# Varying a nanobody against nitrogen regulatory protein P-II

Target, nitrogen regulatory protein P-II: MKKVEAIIRKSKFDDVKKALHAIDVNFFSYWDVTGVGNEKQGHVYRGISYSTSDIQRRLISIVISDEFLDLTVNAILEAAGTGNVGDGKIFVSEIQEAYRIRTRENGKAGIN

Starting nanobody, numbered sequentially along the chain: QVQLVESGGGLVQTGGSLRLSCAASGRTSYITYIGWFRQAPGKEREFVSSIKNPLGRTFYANSVKGRFTISRDNAKNTVYLQMNSLKAEDTAVYYCAATTLAGWDYDNEELFQYWGQGTQVTVSS

In silico complex, binder last:
Amino acid sequence: MKKVEAIIRKSKFDDVKKALHAIDVNFFSYWDVTGVGNEKQGHVYRGISYSTSDIQRRLISIVISDEFLDLTVNAILEAAGTGNVGDGKIFVSEIQEAYRIRTRENGKAGIN
Amino acid sequence: QVQLVESGGGLVQTGGSLRLSCAASGRTSYITYIGWFRQAPGKEREFVSSIKNPLGRTFYANSVKGRFTISRDNAKNTVYLQMNSLKAEDTAVYYCAATTLAGWDYDNEELFQYWGQGTQVTVSS
């Protein structure tokens, strides 16, 4: 089992949702995050530097079986990308175990 | 980049059977749909059958449902089309096709990005 965490532009969320649904990835969580990123070269005014490095983004968290990994990553990359700085990142990690709280089923049955 | 190579075409009598193979290579783990289209002389290319990855849901054109079976062997990256009860109207060039696009259109040739060279199937009376 893999966890896919994608930090994307909020404006791309609906496109990413549609792309995930189209590959049968229907269960995921999301929330808004503030990221610290690379700044454009700022201006100094009267010795004060200011920046817009705190950037609002959306994090999507998805747990999937291994056979969905490449499809899921590709769907997010294609739907979320603009080619510009600030498109975000995708992190993939191992999930040792998952449980469905209602039924106490585990493994693949625990994901959905 | 995905490459597709068809094989198994030939001449067969009406009522006979034939099995087509499509060997896929390259970035095959990115394929969302893989399947078959066909084109008879003087006709537009039409959908025959496809498989949706990774769960393997299958789709068929009404004209072949019940007679053709699509299957896959993931270890070999190969998709098969078992064609039974063949008819003269099944005579065509059969193309293997695949896409990496996330979409709903299992039968829309415009969404299919990668195509094989085609294999001839001829059904004689």
């Amino acid at each position: 089992m893999k966890k896919v965490e994608a930090i994307i532009r909020k404006s791309k969320f609906d496109d990413v949702k549609k792309a995930l649904h189209a590959i049968d990835v229907n269960f995921f969580s999301y929330w808004d995050v503030t990221g610290v990123g690379n700044e454009k070269q700022g201006h100094v005014y009267r010795g004060i530097s200011y920046s817009t490095s705190d950037i609002q983004r959306r994090l999507i968290s998805i747990v999937i079986s291994d056979e969905f990994l490449d499809l899921t990553v590709n769907a997010i990359l294609e739907a979320a990308g603009t080619g510009n700085v600030g498109d975000g990142k995708i992190f993939v990690s191992e999930i040792q175990e998952a449980y469905r709280i209602r039924t106490r089923e585990n493994g693949k049955a625990g994901i959905n | 980049q995905v490459q597709l190579v068809e094989s198994g075409g030939g001449l067969v009598q009406t009522g006979g059977s034939l099995r087509l193979s499509c060997a896929a290579s390259g970035r095959t783990s990115y394929i969302t749909y893989i399947g078959w289209f066909r084109q008879a002389p003087g006709k537009e290319r039409e959908f025959v059958s496809s498989i949706k990855n990774p769960l393997g849901r299958t789709f068929y054109a009404n004209s072949v449902k019940g007679r053709f079976t699509i299957s896959r062997d993931n270890a070999k990256n190969t998709v098969y089309l078992q064609m039974n009860s063949l008819k003269a109207e099944d005579t065509a060039v059969y193309y293997c096709a695949a896409t990496t696009l996330a979409g709903w259109d299992y039968d829309n040739e415009e969404l299919f990005q990668y195509w094989g060279q085609g294999t001839q199937v001829t059904v004689s009376s």

Every structure and every shift in binding here is a prediction, not a measurement.

## Step 1: T32M, K52N, W104Q

Together, T32M, K52N and W104Q are expected to hurt. In the starting nanobody, Thr32 rests on target Leu71 and Trp104 on target His21 and Ala22. Binder Lys52 forms a salt bridge with target Asp24 and hydrogen-bonds to the backbone of Ala22. Neutral asparagine cannot keep that bridge, which may be partly why the variant has no reliable pose.

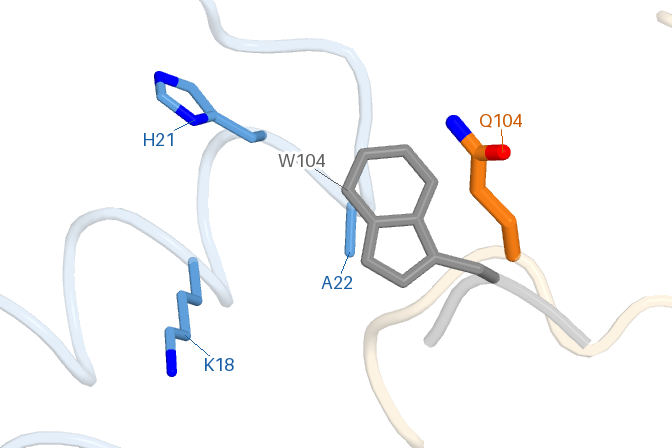
W104Q overlaid on the starting pose, with the old side chain gray, the new one orange, and target Lys18, His21 and Ala22 blue. Here and below, any dashes link polar atoms that lie close in one sampled model; the text goes by what most predictions agree on, which may be fewer bonds.

## Step 2: S29L, W104M

With S29L and W104M, the model finds binding less likely and cannot place the nanobody confidently. Ser29, in the binder's CDR1 loop, hydrogen-bonds to target Asp70. Leucine lacks serine's hydroxyl, though the accompanying change in CDR3 could also matter.

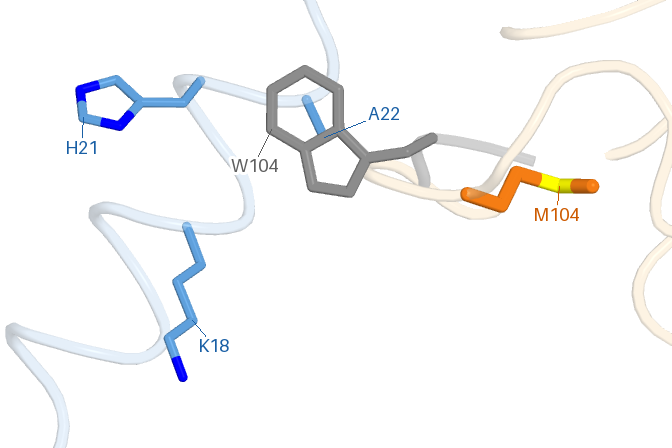
W104M beside target Lys18, His21 and Ala22.

## Step 3: Y30G, L55K

The pair Y30G and L55K is inferior by the score. Binder Tyr30 lies against target Asp70 and Asn74, while Leu55 in CDR2 meets target Phe68. The new pose is uncertain, but glycine removes a ring's worth of packing surface and lysine brings charge to a hydrophobic contact.

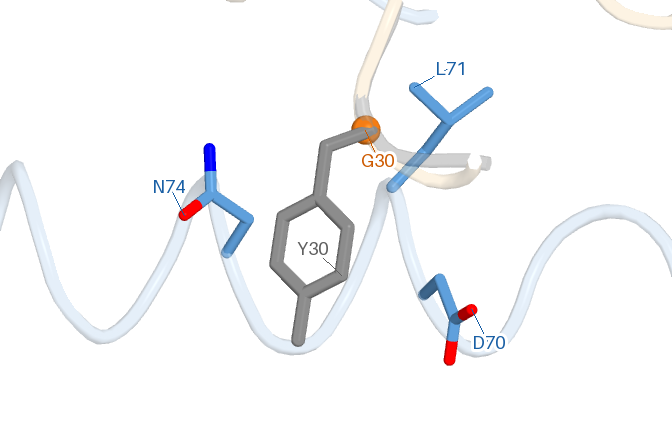
Y30G near target Asp70, Leu71 and Asn74.

## Step 4: Y30R, W104Q

Combining Y30R with W104Q is expected to hurt. Arginine could in principle pair with target Asp70, yet no dependable pose emerges. The binder gives up aromatic contacts with two target helices at once, and either loss might be responsible.

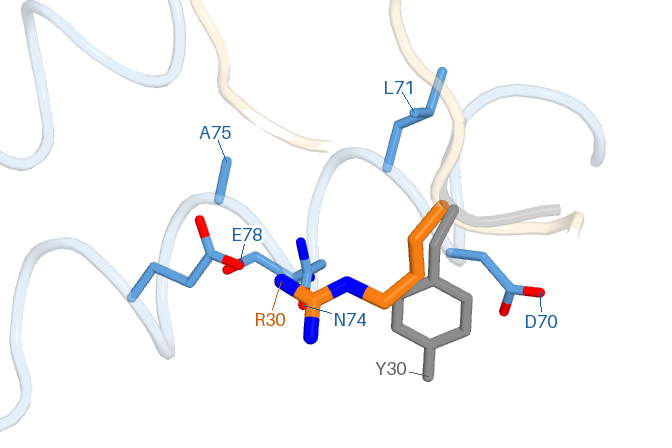
Y30R with target Asp70, Asn74 and Glu78.

## Step 5: I31M, P54N

By the model, I31M and P54N make binding less likely. Binder Ile31 only grazes target Leu71, whereas Pro54 in CDR2 nestles against target Glu67, Phe68 and Leu71. Trading that rigid, nonpolar ring for an amide seems the likelier cause, although the variant's placement is unresolved.

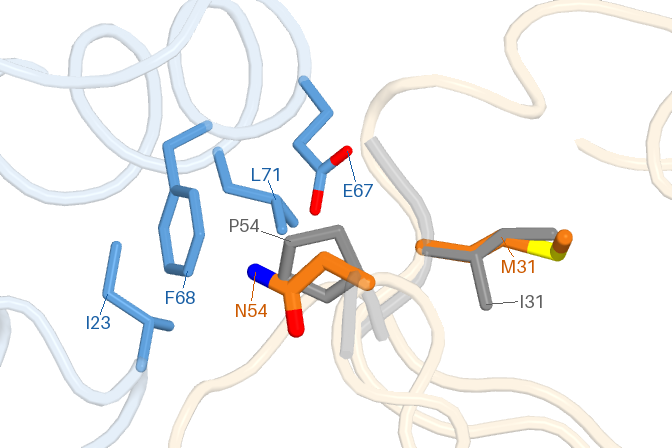
P54N and I31M among target Ile23, Glu67, Phe68 and Leu71.

## Step 6: N53F, G103T, W104T

The trio N53F, G103T and W104T is far superior by the score, and this design replaces the start as the incumbent. Binder positions 53 and 103 just brush target Leu71 and Ala22, respectively, both before and after. Thr104 keeps tryptophan's contact with target Ala22 but drops His21. These contacts do not explain the gain, and no single change can take the credit.

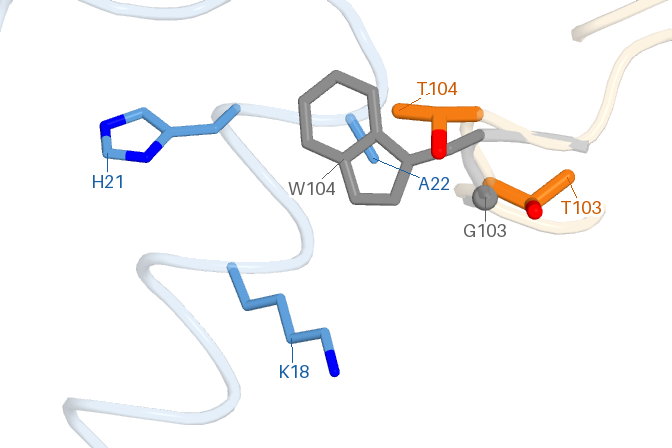
W104T and G103T beside target Lys18, His21 and Ala22.

## Step 7: T32K, F53Y, T103L

Adding T32K, F53Y and T103L is expected to hurt badly. All three binder positions make only glancing contacts in the incumbent, yet the variant finds no convincing pose. One possibility is that a long, charged Lys32 fits poorly beside the target's hydrophobic Ile23 and Leu71.

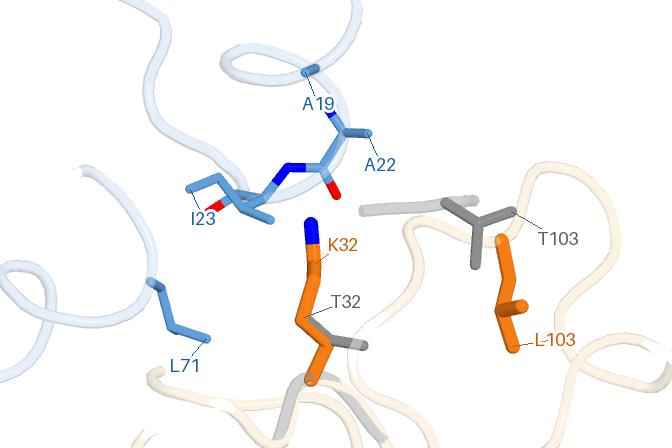
T32K and T103L near target Ala19, Ala22, Ile23 and Leu71.

## Step 8: Y30N, L55S

A nanobody carrying Y30N and L55S is far less likely to bind, by the model. Small polar groups replace the ring on target Asp70 and Asn74 and the leucine on target Phe68. Lost packing is a plausible cause, with no trustworthy pose to confirm it.

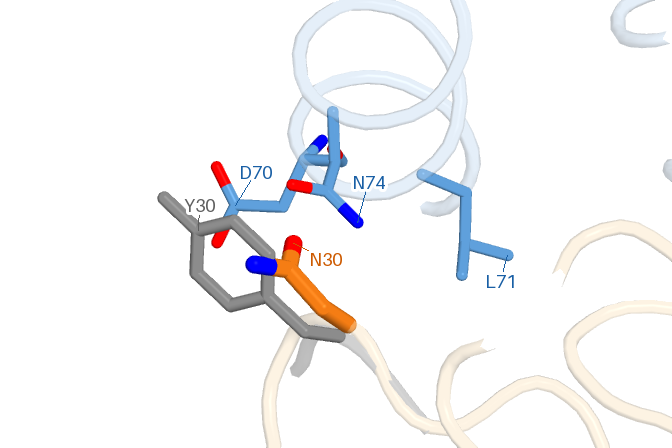
Y30N with target Asp70, Leu71 and Asn74.

## Step 9: G56D, L101R

The changes G56D and L101R are expected to help, and both join the incumbent. Neither position 56 in CDR2 nor 101 in CDR3 touches the target consistently, before or after, so contacts offer no explanation. The new charges might act through loop shape or longer-range electrostatics.

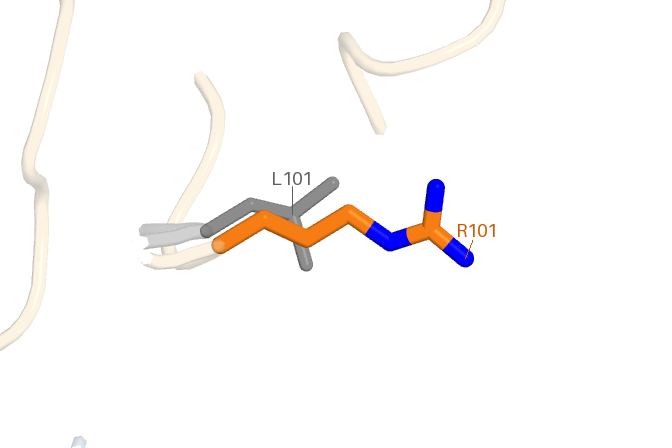
L101R, with no target residue near enough to draw.

## Step 10: I31F, T103Y, T104L

By the score, I31F, T103Y and T104L give a far inferior design. Despite their size, binder Phe31 and Tyr103 still only skim target Leu71 and Ala22, while Leu104 loses the hold threonine had on Ala22. The added bulk may shift CDR3 on the helix.

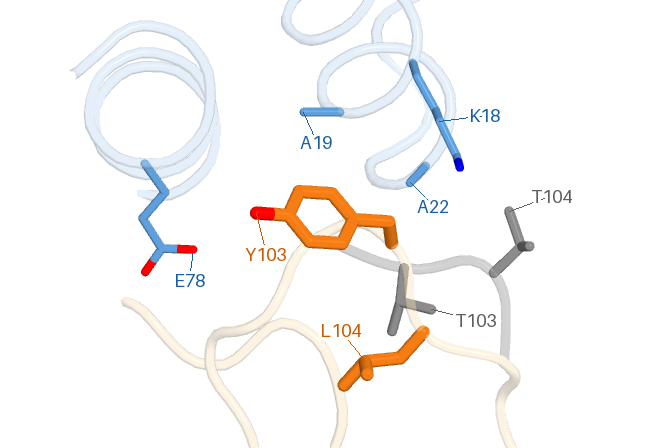
T104L and T103Y near target Lys18, Ala19, Ala22 and Glu78.

## Step 11: Y30T, F53M, P54V

The model rates binding far less likely with Y30T, F53M and P54V. Binder Thr30 retains tyrosine's partners, but the CDR2 contacts rearrange. Val54 meets target Asp24 and Phe68, abandoning Glu67 and Leu71, and binder Met53 makes no lasting contact. Even the unchanged Leu55 comes off target Phe68, suggesting that proline helps position its neighbor.

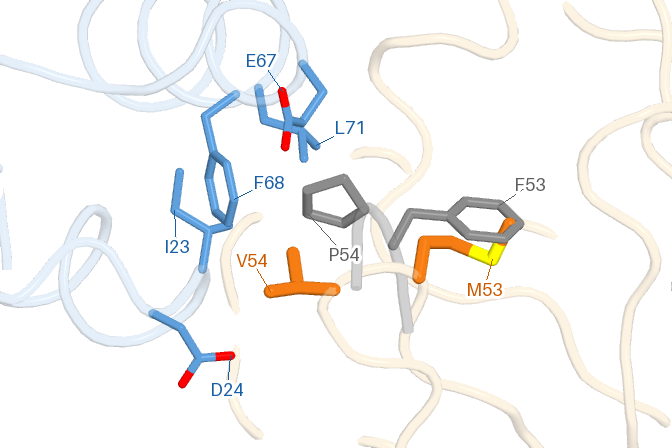
P54V and F53M among target Asp24, Glu67, Phe68 and Leu71.

## Step 12: F53M, P54L, L55W

Changing three CDR2 neighbors through F53M, P54L and L55W is expected to hurt greatly. This stretch covers target Glu67, Phe68 and Leu71 in the incumbent, and the variant cannot be placed reliably. Every replacement is hydrophobic, so the patch probably demands a particular shape too.

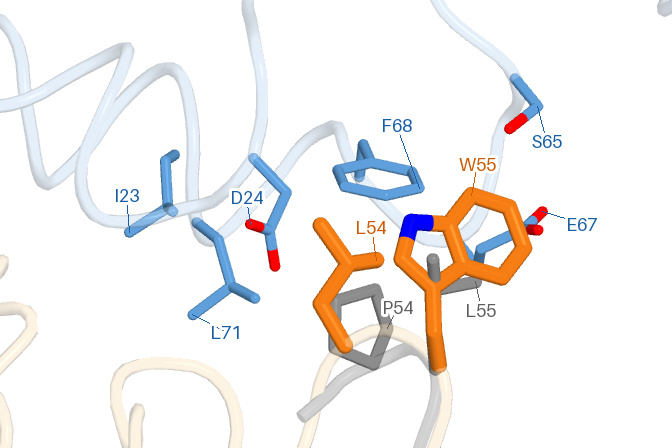
P54L and L55W beside target Glu67, Phe68 and Leu71.

## Step 13: Y30D, R57T

Y30D with R57T scores as far inferior. The incumbent's Arg57, in CDR2, forms a salt bridge with target Asp24 that threonine cannot make. Binder Asp30 would also face a like charge at target Asp70. Both could contribute, though the resulting pose is uncertain.

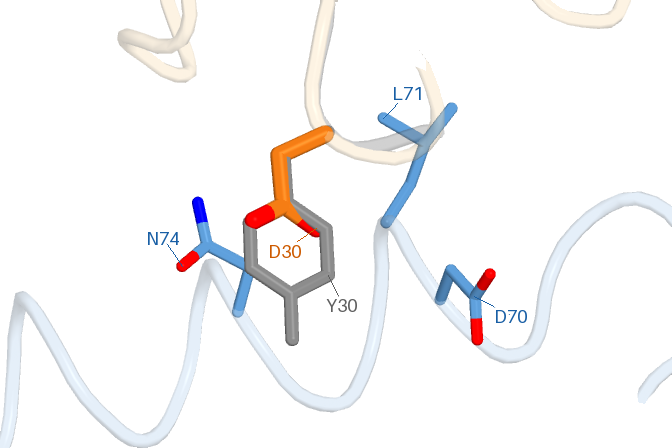
Y30D near target Asp70, Leu71 and Asn74.

## Step 14: S29H, Y30H

Introducing S29H and Y30H makes binding less likely, by the model. Binder His29 still leans on target Asp70 but loses serine's hydrogen bond. His30 keeps tyrosine's packing partners and gains a hydrogen bond to target Asn74, which apparently does not repay what the pair gives up.

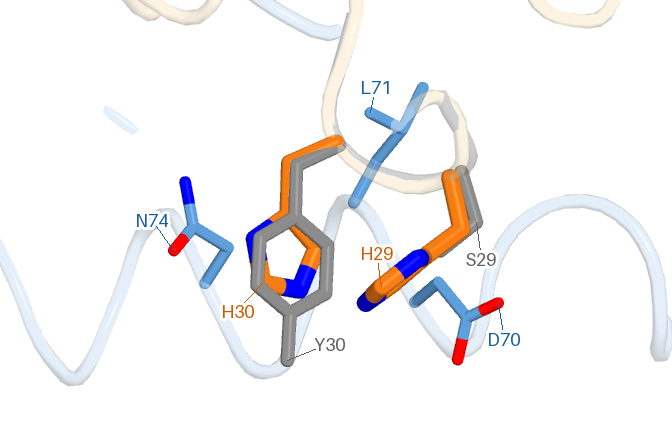
Y30H and S29H with target Asp70, Leu71 and Asn74.

## Step 15: I31L, K52Y, T103L

I31L, K52Y and T103L are together expected to hurt severely. No clear pose remains. Binder Ile31 and Thr103 have only marginal contacts to lose, so suspicion falls on Tyr52, which lacks the positive charge that suits target Asp24 and the backbone of Ala22.

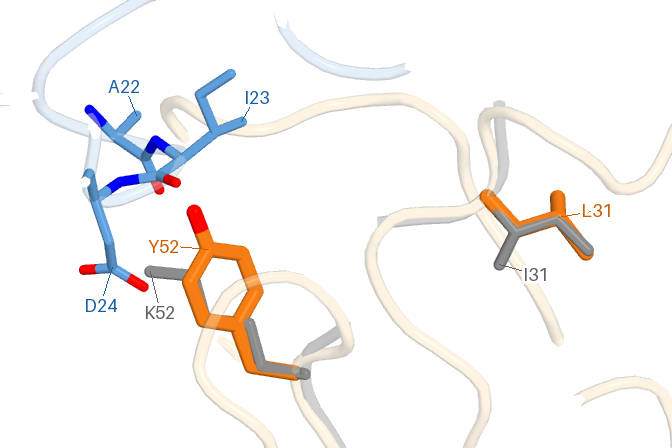
K52Y and I31L beside target Ala22, Ile23 and Asp24.

## Step 16: T32D, K52Y, T104F

The combination of T32D, K52Y and T104F is far inferior by the score. It removes the lysine bridge to target Asp24, puts an acid near target Ile23 and Leu71, and enlarges the side chain facing target Ala22. The pose is unresolved, and these effects cannot be separated.

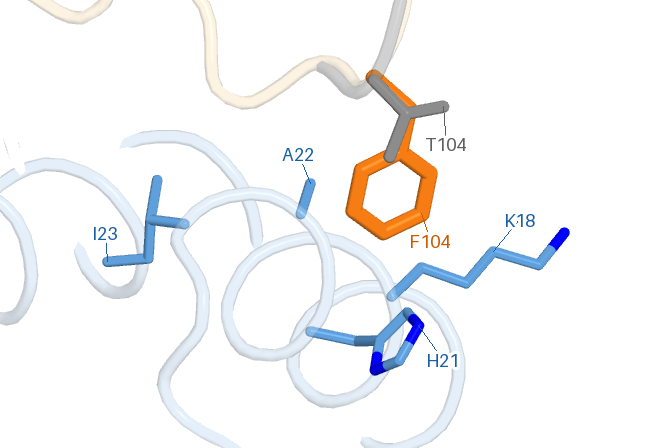
T104F near target Lys18, His21, Ala22 and Ile23.

## Step 17: Y30W, L55R, T104L

With Y30W, L55R and T104L, the model finds binding about equally likely, so the incumbent stays. Binder Trp30 covers target Asp70 and Asn74 as tyrosine does. Arg55 stays against target Phe68 while adding a salt bridge to Glu67. Binder Leu104 holds target Ala22 here, so its lost contact in step 10 seems to depend on the accompanying changes.

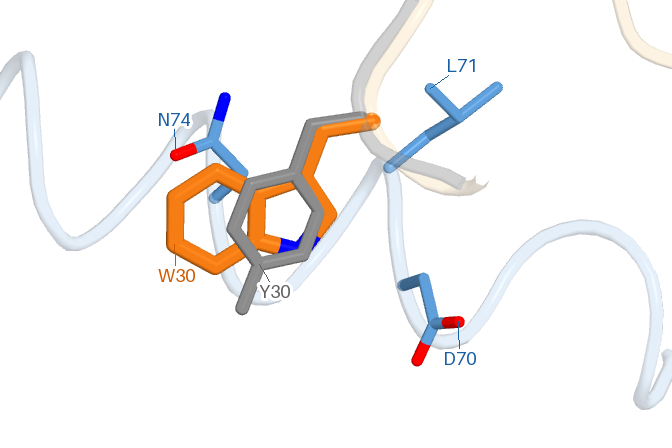
Y30W with target Asp70, Leu71 and Asn74.

## The final design

The best design comes from step 9 and carries N53F, G56D, L101R, G103T and W104T. It is far superior to the start by the score, with a confidently predicted interface.

Final sequence: QVQLVESGGGLVQTGGSLRLSCAASGRTSYITYIGWFRQAPGKEREFVSSIKFPLDRTFYANSVKGRFTISRDNAKNTVYLQMNSLKAEDTAVYYCAATTRATTDYDNEELFQYWGQGTQVTVSS

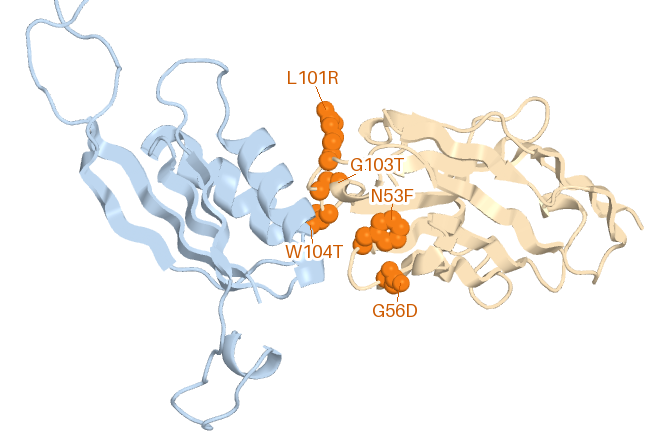
The final complex, with the target pale blue, the binder pale orange, and side chains that differ from the start as orange spheres.

## What this target wants from a binder

The predictions favor positive side chains at binder positions 52 and 57, both paired with target Asp24. Over target Glu67, Phe68 and Leu71, they favor a compact proline at 54, followed by leucine at 55 to meet Phe68. Arginine at 55 is tolerated in one combination.

In CDR1, they favor Ser29 for its hydrogen bond to target Asp70, and a large aromatic ring at 30 across Asp70 and Asn74. In CDR3, the small Ala102 and Thr104 sit on target Ala19 and Ala22. Binder Phe53, Asp56, Arg101 and Thr103 accompany the predicted gains with little or no contact, and their individual roles are unknown.

Combinations that remove the charges facing target Asp24, replace binder Pro54, or put a small or charged residue at binder position 30 are all expected to hurt, as are those placing a charge at 32. Because every step makes several changes, these are patterns to avoid rather than proven effects of single residues.